The target is gamma-glutamylcyclotransferase from Ulvibacterium: MEYLFTYGTLQENEIQLNLFKRKLKGDKDILKGYLLSKNRVYGRYPTVSKTDDTLDSVIGMAYELTPLELKKADAYEGEGYERHRVVLASGKTAWAFMERLD

The starting binder is a nanobody, numbered sequentially along its chain: EVQLQASGGGFVQPGGSLRLSCAASGSTSSIYQMGWFRQAPGKEREFVSAISLGTPNFSYYADSVKGRFTISRDNSKNTVYLQMNSLRAEDTATYYCAPRSPQLRVEEYDYWGQGTQVTVSS

Computed backbone of the complex, before any changes:
């Protein structure tokens, strides 16, 4: 089983049921040391970026999912995003999607 | 800067079909997905469908339109289409296209272009 930290539409029940045919088991969690950057739709994709301030954080959900389900999440997020390994405030090691740069 | 133009709306009877187009011009190199959204009078704007513009090939539909609507693309024309079949009265709305981000909820978009009106009525 893998963990996926989400801060976007993957939290929505309709999307999970569509992609995974089930509601994922998840808990609220925090990605410390990151900030959520929100940009205009036409300019940039929203992402989380590591900062030098440990007081910065992103609130989201950590979902437990299979490796096959994680591949479905990869397809849903598309080539504008890529997965990075992070350690959450709960101590879980999880994947988080971040904007693919260049 | 990218510019998006939605078109193809009209009046149609229940059970009918329409094809919407979303033509993109300007700088499109940073756009990886396109989405269709709609808003009926007095209702919140909602997601309808999305398609990847590159790899992997991916299409996604809201449950309310799944099986009736088909999204497609023609990258040589920088155009995305929404084929709407088996239209129902509840599909009546203004339809918008926009670059889609899986991280943005519909209410978080800060710009919308002109939409195209679809009216399904007997």
């Amino acid at each position: 089983m893998e963990y996926l930290f989400t801060y976007g539409t993957l939290q929505e029940n309709e999307i999970q049921l569509n992609l995974f045919k089930r509601k994922l088991k998840g808990d609220k969690d925090i990605l410390k040391g990151y900030l959520l950057s929100k940009n205009r739709v036409y300019g940039r994709y929203p992402t989380v970026s590591k900062t030098d301030d440990t007081l910065d954080s992103v609130i989201g959900m950590a979902y437990e999912l299979t490796p096959l389900e994680l591949k479905k999440a990869d397809a849903y997020e598309g080539e504008g995003y890529e997965r990075h390994r992070v350690v959450l405030a709960s101590g879980k090691t999880a994947w988080a999607f971040m904007e693919r740069l260049d | 800067e990218v510019q998006l133009q939605a078109s193809g709306g009209g009046f149609v009877q229940p059970g009918g079909s329409l094809r919407l187009s979303c033509a993109a011009s300007g700088s499109t190199s940073s756009i990886y997905q396109m989405g269709w959204f709609r808003q009926a009078p007095g209702k919140e704007r909602e997601f309808v469908s999305a398609i990847s513009l590159g790899t992997p090939n991916f299409s996604y539909y809201a449950d309310s339109v799944k099986g009736r609507f088909t999204i497609s693309r023609d990258n040589s024309k920088n155009t995305v289409y929404l084929q709407m079949n088996s239209l129902r009265a509840e599909d009546t709305a203004t339809y918008y296209c926009a670059p889609r981000s899986p991280q943005l909820r519909v209410e978080e978009y800060d710009y919308w272009g002109q939409g195209t009106q679809v009216t399904v009525s007997s």

All structures and effects on binding described here come from computational prediction, and none has been measured in a laboratory.

With tyrosine in place of Ser30 in the binder's CDR1, computed binding stays about the same. The serine only grazes the target's Gly43 and Tyr45, while the larger ring rests against Gly43. That added contact apparently offers little, and the starting design remains the template.

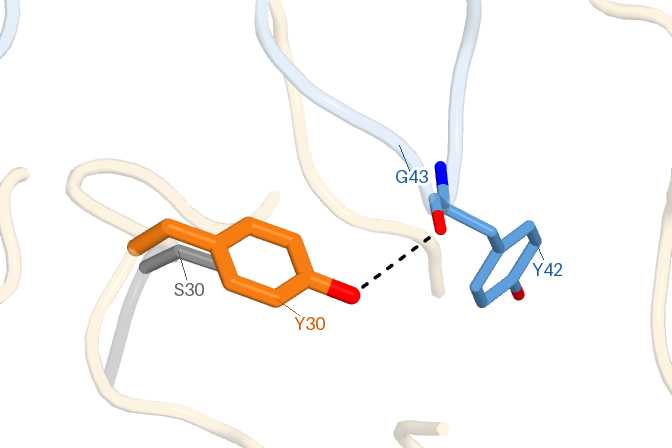
Tyrosine in place of Ser30 near the target's Tyr42 and Gly43, with the old side chain in gray, the new one in orange and target residues in blue. Dashes in these pictures mark polar contacts in a single prediction; the text counts only contacts that most of the models share.

Tryptophan in place of Tyr32 in CDR1, together with lysine in place of Tyr111 in CDR3, is computed to be unfavorable. In the template, Tyr32 lies against the target's Tyr45, Glu79 and Gly80, and Tyr111 against its Tyr42. The variant has no reliable predicted placement, so either added bulk at 32 or the lost ring at 111 could be responsible.

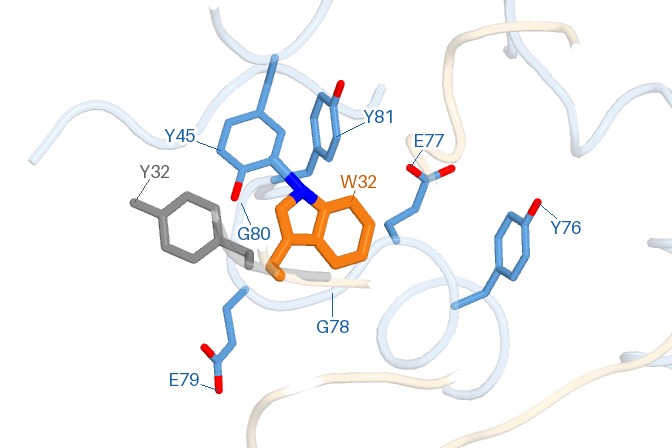
Tryptophan in place of Tyr32, with the target's Tyr45 and the stretch from Tyr76 to Tyr81.

When methionine goes in place of Pro102 in CDR3, computed binding goes down. The proline's backbone hydrogen-bonds to the target's Thr9, and its ring nestles against Tyr76, Glu77 and Tyr81. The methionine variant cannot be positioned with confidence. A long, flexible side chain may fit this site poorly, and it also gives up proline's restraint on the loop.

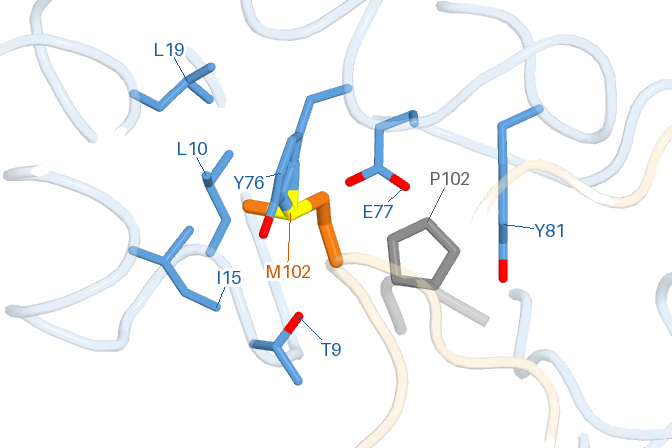
Methionine in place of Pro102, with the target's Thr9, Tyr76, Glu77 and Tyr81.

The next variant has tryptophan in place of Ser30 and phenylalanine in place of Arg105 in CDR3, and computed binding goes up. Trp30 reaches the target's Tyr42. Phe105 settles against the target's Gly8, Thr9 and Glu12, which the arginine only brushes. Flat rings can cover both a tyrosine and the exposed backbone around a glycine, so either change could contribute. Both enter the template.

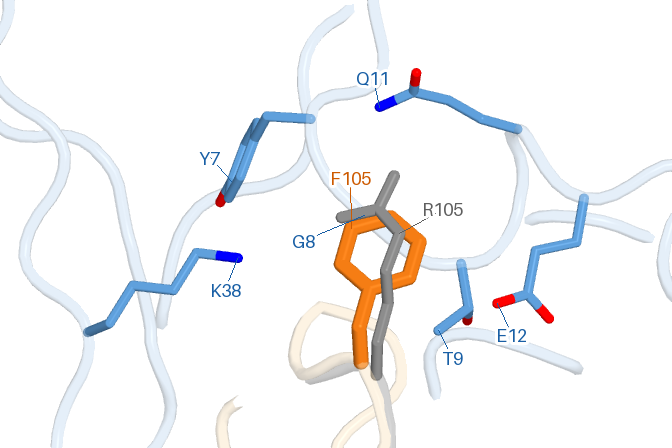
Phenylalanine in place of Arg105, with the target's Gly8, Thr9 and Glu12 among the surrounding residues.

Histidine in place of Ile31 in CDR1 and alanine in place of Pro102 are together computed to be unfavorable. His31 gains a hydrogen bond to the target's Tyr45 and touches Glu79 and Gly80, but the binder's Tyr32 loses those last contacts and Trp30 leaves the target's Tyr42. Ala102 keeps the backbone bonds to the target's Thr9 while losing Tyr81. Displaced neighbors or the missing proline ring could explain the decline.

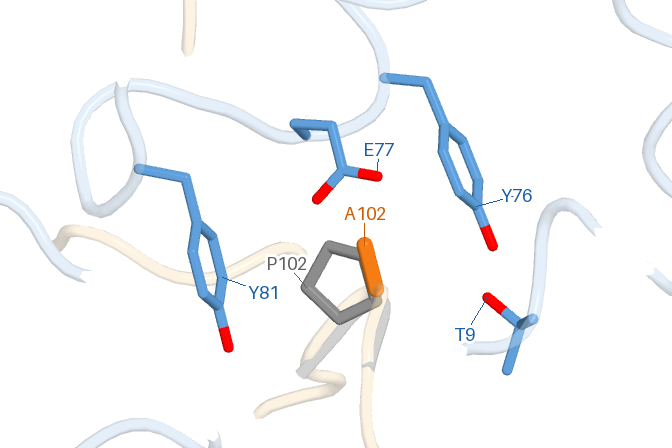
Alanine in place of Pro102, with the target's Thr9, Tyr76, Glu77 and Tyr81.

Phenylalanine in place of Ile31 leaves computed binding essentially unchanged. Both side chains merely skim the target's Tyr45, so the ring finds no additional surface to cover. The template keeps its isoleucine.

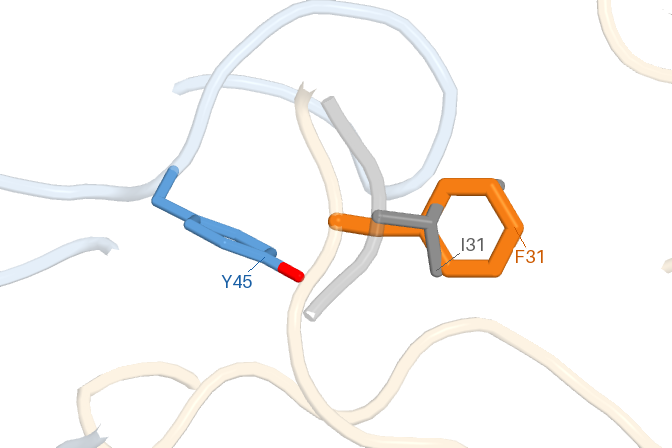
Phenylalanine in place of Ile31, beside the target's Tyr45.

Computed binding goes down sharply with threonine in place of Tyr109 in CDR3. The tyrosine leans on the target's Val41, and without it the model finds no dependable arrangement for the complex. That small contact hardly explains so large a loss, and the ring may also support the shape of CDR3.

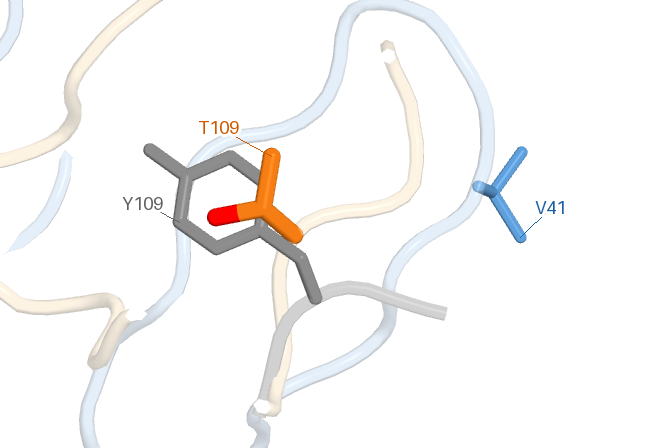
Threonine in place of Tyr109, beside the target's Val41.

A variant with serine in place of Pro102 and leucine in place of Phe105 is computed to be strongly unfavorable. It removes the proline ring from beside the target's Tyr76, Glu77 and Tyr81, and the aromatic ring from over Gly8, Thr9 and Glu12. The resulting placement is too uncertain to interpret, and the effects of the two changes cannot be separated.

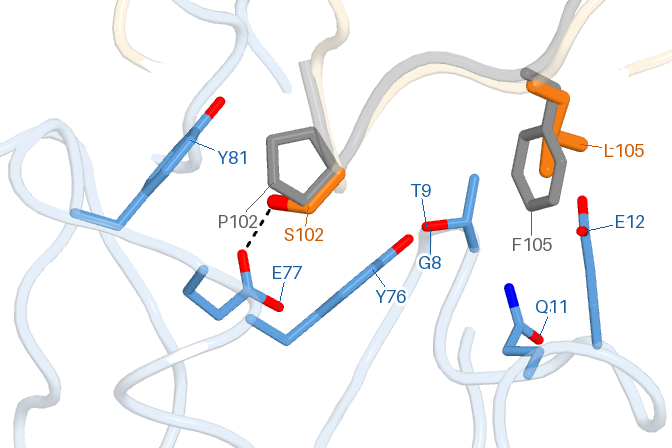
Serine in place of Pro102 and leucine in place of Phe105, with the target's Gly8, Thr9, Glu12, Tyr76, Glu77 and Tyr81.

With asparagine in place of Tyr32, computed binding goes up. The smaller residue touches the target's Gly78, giving up the tyrosine's contacts with Tyr45, Glu79 and Gly80. The binder's Arg100 trades a hydrogen bond to the target's Tyr76 for a salt bridge with Glu12, and the binder's Phe58 and Asp63 lose some contact. These shifts do not clearly explain the gain, though a compact polar residue may sit more easily beside this target loop. Asn32 joins the template.

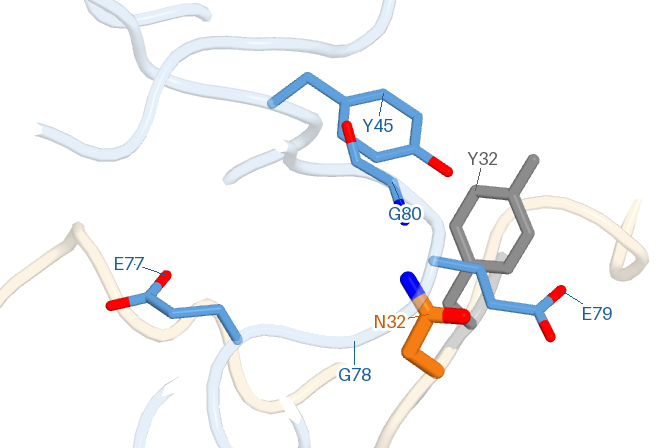
Asparagine in place of Tyr32, with the target's Tyr45 and the stretch from Glu77 to Gly80.

Phenylalanine in place of Ser101 in CDR3 is computed to be favorable. In the template the serine makes only glancing contact with the target's Thr9, Pro46 and Tyr81, whereas the ring sits against Tyr45 and Pro46. The binder's Asn32 gains a backbone hydrogen bond to the target's Tyr45, while the new salt bridge from Arg100 disappears. Covering the nonpolar tyrosine and proline surfaces probably outweighs that loss, and Phe101 is carried forward.

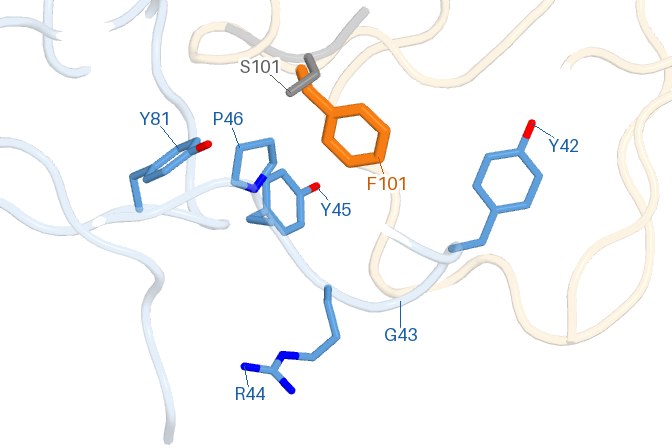
Phenylalanine in place of Ser101, with the target's Tyr45, Pro46 and Tyr81 among its neighbors.

Putting glycine in place of Glu107 in CDR3 makes computed binding go down. Neither residue has a consistent contact with the target, so the interface offers no explanation. Glycine may loosen the loop that presents the neighboring contact residues.

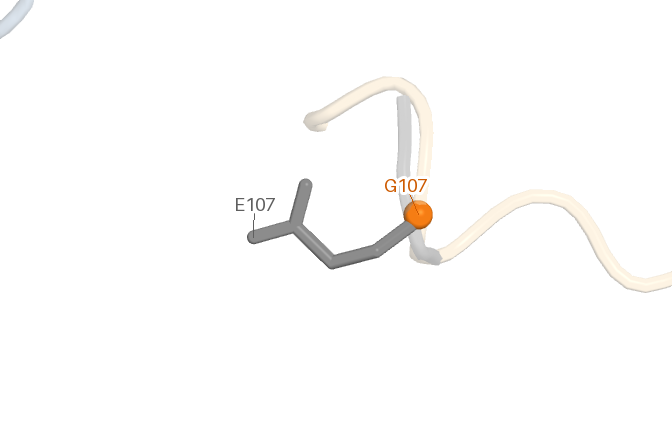
Glycine in place of Glu107, with no target residue close enough to be drawn.

Aspartate in place of Pro56 in CDR2 is computed to be roughly neutral. The proline rests on the target's Ala75, which the aspartate scarcely reaches. The binder's Tyr60 also slips off the target's Asn18, and its Gln103 off Gly8. These contacts seem dispensable here, but the change brings no benefit and Pro56 stays.

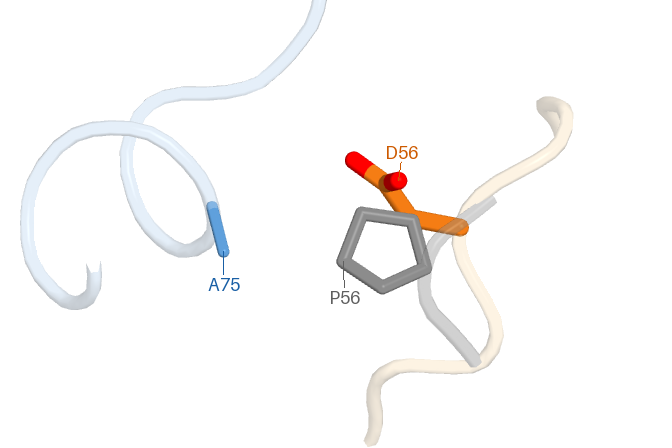
Aspartate in place of Pro56, beside the target's Ala75.

Computed binding holds about level with isoleucine in place of Phe101. Isoleucine covers the same target residues, Tyr45 and Pro46, although the binder's Asn32 loses its backbone bond to Tyr45. This suggests that the site rewards hydrophobic bulk and does not require an aromatic ring. The template retains phenylalanine.

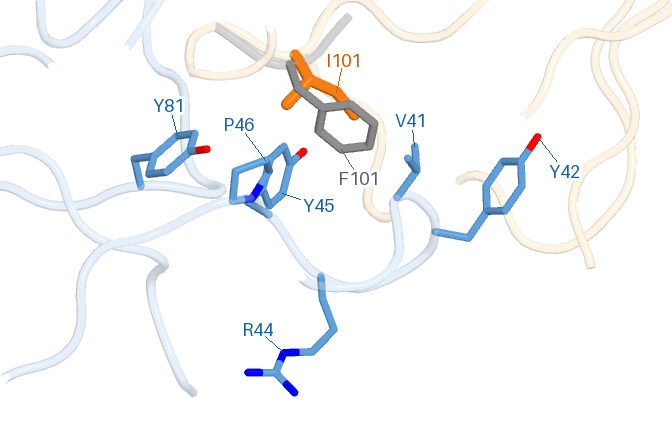
Isoleucine in place of Phe101, with the target's Tyr45, Pro46 and Tyr81 among its neighbors.

Threonine in place of Asn32, combined with proline in place of Phe58 in CDR2, sends computed binding far down. In the current template, Asn32 hydrogen-bonds to the target's Tyr45 through both backbone and side chain and touches Glu79, while threonine hardly engages either residue. Phe58 lies against the target's Ala75 and Tyr76, and proline makes no lasting contact. The binder's framework Tyr60 also shifts from the target's Ile15 to Leu19. Separate parts of the interface are disturbed at once, so neither change can be singled out.

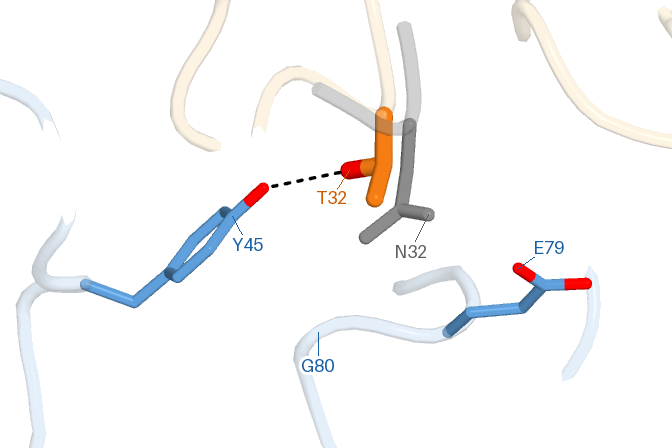
Threonine in place of Asn32, with the target's Tyr45, Glu79 and Gly80.

The pairing of asparagine in place of Ala98 with arginine in place of Pro102, both in CDR3, is computed to be highly unfavorable. Ala98 only brushes the target's Tyr42, while Pro102 is held between its Thr9, Tyr76 and Glu77. No trustworthy binding geometry emerges. A long, charged arginine plausibly suits the proline's site poorly, though the asparagine may also disturb the base of the loop.

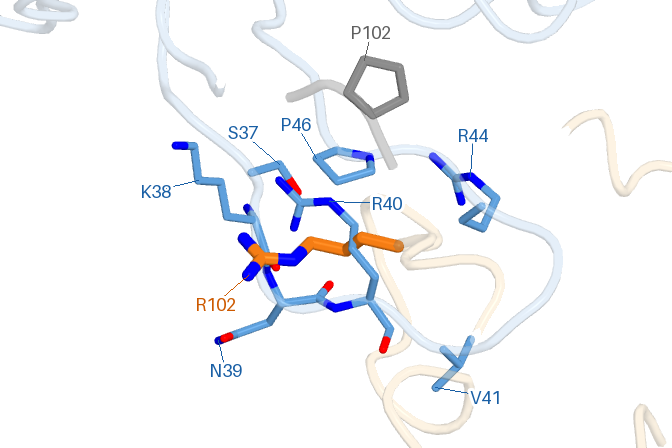
Arginine in place of Pro102, with the variant laid onto the template's pose near the target's Lys38, Arg40, Arg44 and Pro46.

With valine in place of Arg100 in CDR3, computed binding goes down steeply. The arginine makes only light contact with the target's Thr9, Glu12, Ile15 and Tyr76 in this template, yet the valine variant has no well-defined placement. The direct contacts do not account for this. A positive charge near the target's Glu12 may matter, or the branched valine may alter the loop's conformation.

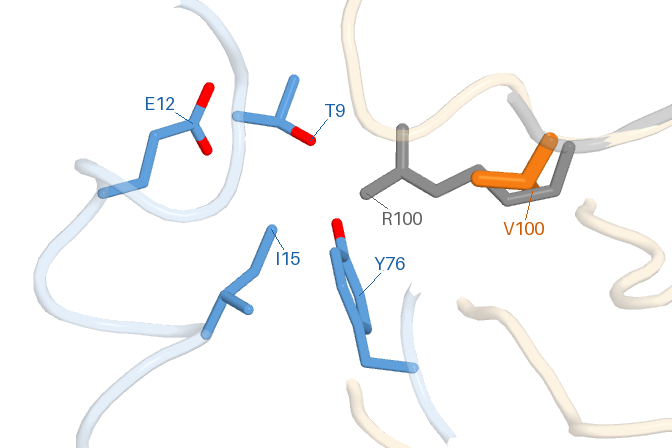
Valine in place of Arg100, with the target's Thr9, Glu12, Ile15 and Tyr76.

Histidine in place of Phe105 is computed to be unfavorable. It stays against the target's Gly8 and Glu12 and adds hydrogen bonds to Glu12 and the backbone of Tyr7. However, it loses the contact with Thr9, and the binder's Gln103 no longer rests on Gly8. The new polar bonds apparently do not make up for the coverage given by the larger, nonpolar ring.

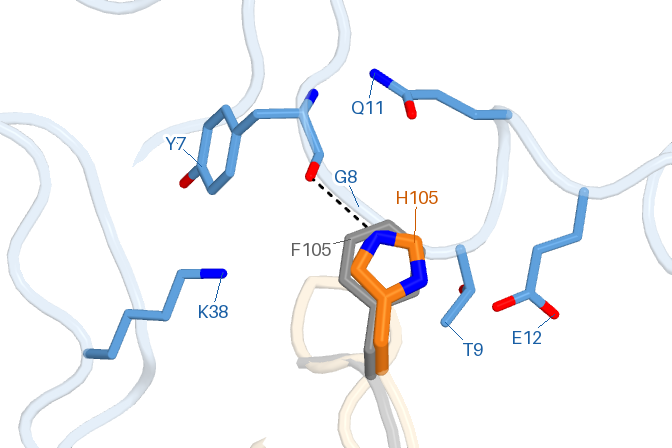
Histidine in place of Phe105, with the target's Tyr7, Gly8, Thr9 and Glu12.

For isoleucine in place of Phe105, computed binding goes down by a wide margin. The branched side chain only grazes the target's Thr9 and Glu12 and misses Gly8. The binder's Gln103 and Leu104 also lose their close fit against the target's Gly8 and Lys38, respectively. Since histidine costs less, a flat shape seems to matter more here than hydrophobicity alone.

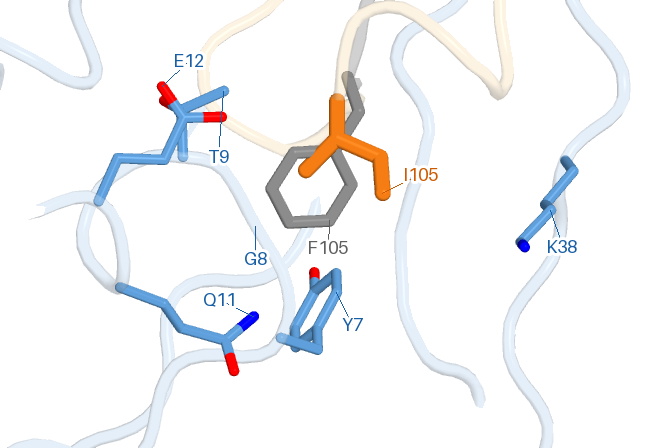
Isoleucine in place of Phe105, with the target's Gly8, Thr9, Glu12 and Lys38.

Tryptophan in place of Gln103 in CDR3 is computed to be very unfavorable. The glutamine hydrogen-bonds to the target's Glu77 and the backbone of Gly8, and its own backbone bonds to Lys38. Tryptophan lies among the target's Tyr7, Tyr45, Pro46 and Tyr81 but keeps none of those bonds. The binder's Phe101 also loses the target's Pro46, and Asn32 its backbone bond to Tyr45. Despite its aromatic lining, this site appears to need a slender polar side chain.

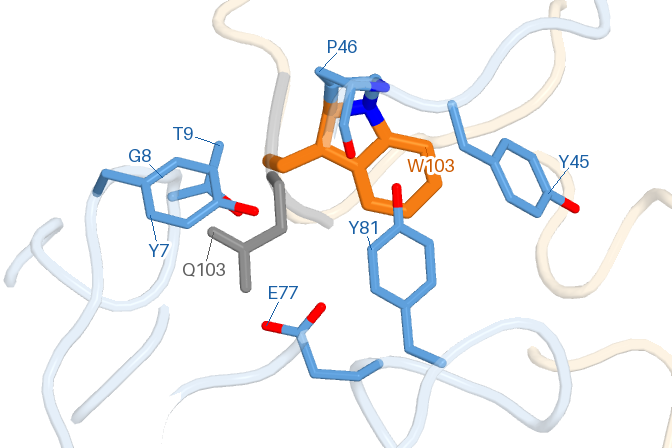
Tryptophan in place of Gln103, with the target's Tyr7, Gly8, Tyr45, Pro46, Glu77 and Tyr81.

The best design overall carries Trp30, Asn32, Phe101 and Phe105. Its computed binding is far above that of the starting nanobody, and its interface is predicted with confidence.

Its sequence is: EVQLQASGGGFVQPGGSLRLSCAASGSTSWINQMGWFRQAPGKEREFVSAISLGTPNFSYYADSVKGRFTISRDNSKNTVYLQMNSLRAEDTATYYCAPRFPQLFVEEYDYWGQGTQVTVSS

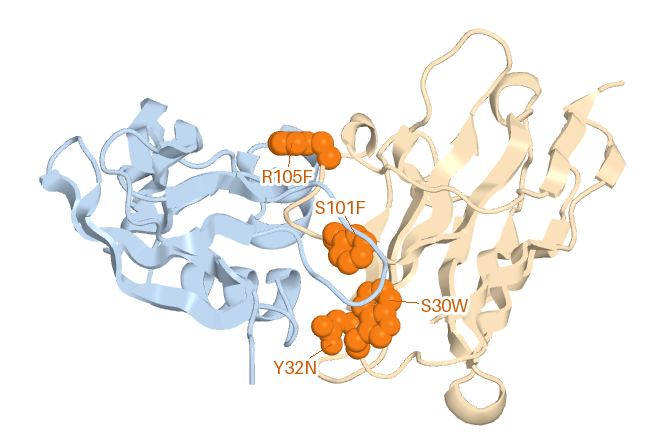
The whole final complex, with the target in pale blue, the binder in pale orange and the side chains that differ from the start as orange spheres.

Against this target, the predictions favor an interface built around CDR3. They call for a bulky hydrophobic residue at binder position 101, either phenylalanine or isoleucine, over the target's Tyr45 and Pro46. They favor proline at 102, with its backbone bonded to the target's Thr9, and glutamine at 103 to reach the target's Gly8 and Glu77. At 105 they prefer a flat, nonpolar ring across the target's Gly8, Thr9 and Glu12.

In CDR1, the predictions favor the small, polar Asn32 beside the target's Tyr45. The binder's Trp30 covers the target's Tyr42, Gly43 and Tyr45 in the final model, and Phe58 covers Ala75 and Tyr76, though the benefit of neither is isolated. Binder positions 31 and 56 show some tolerance for substitution.

The predictions argue against replacing the binder's Pro102, forcing a large ring into 103, or using a branched or polar residue at 105. They also favor keeping its Arg100, Glu107 and Tyr109, whose replacement lowers computed binding even though they touch the target little or not at all.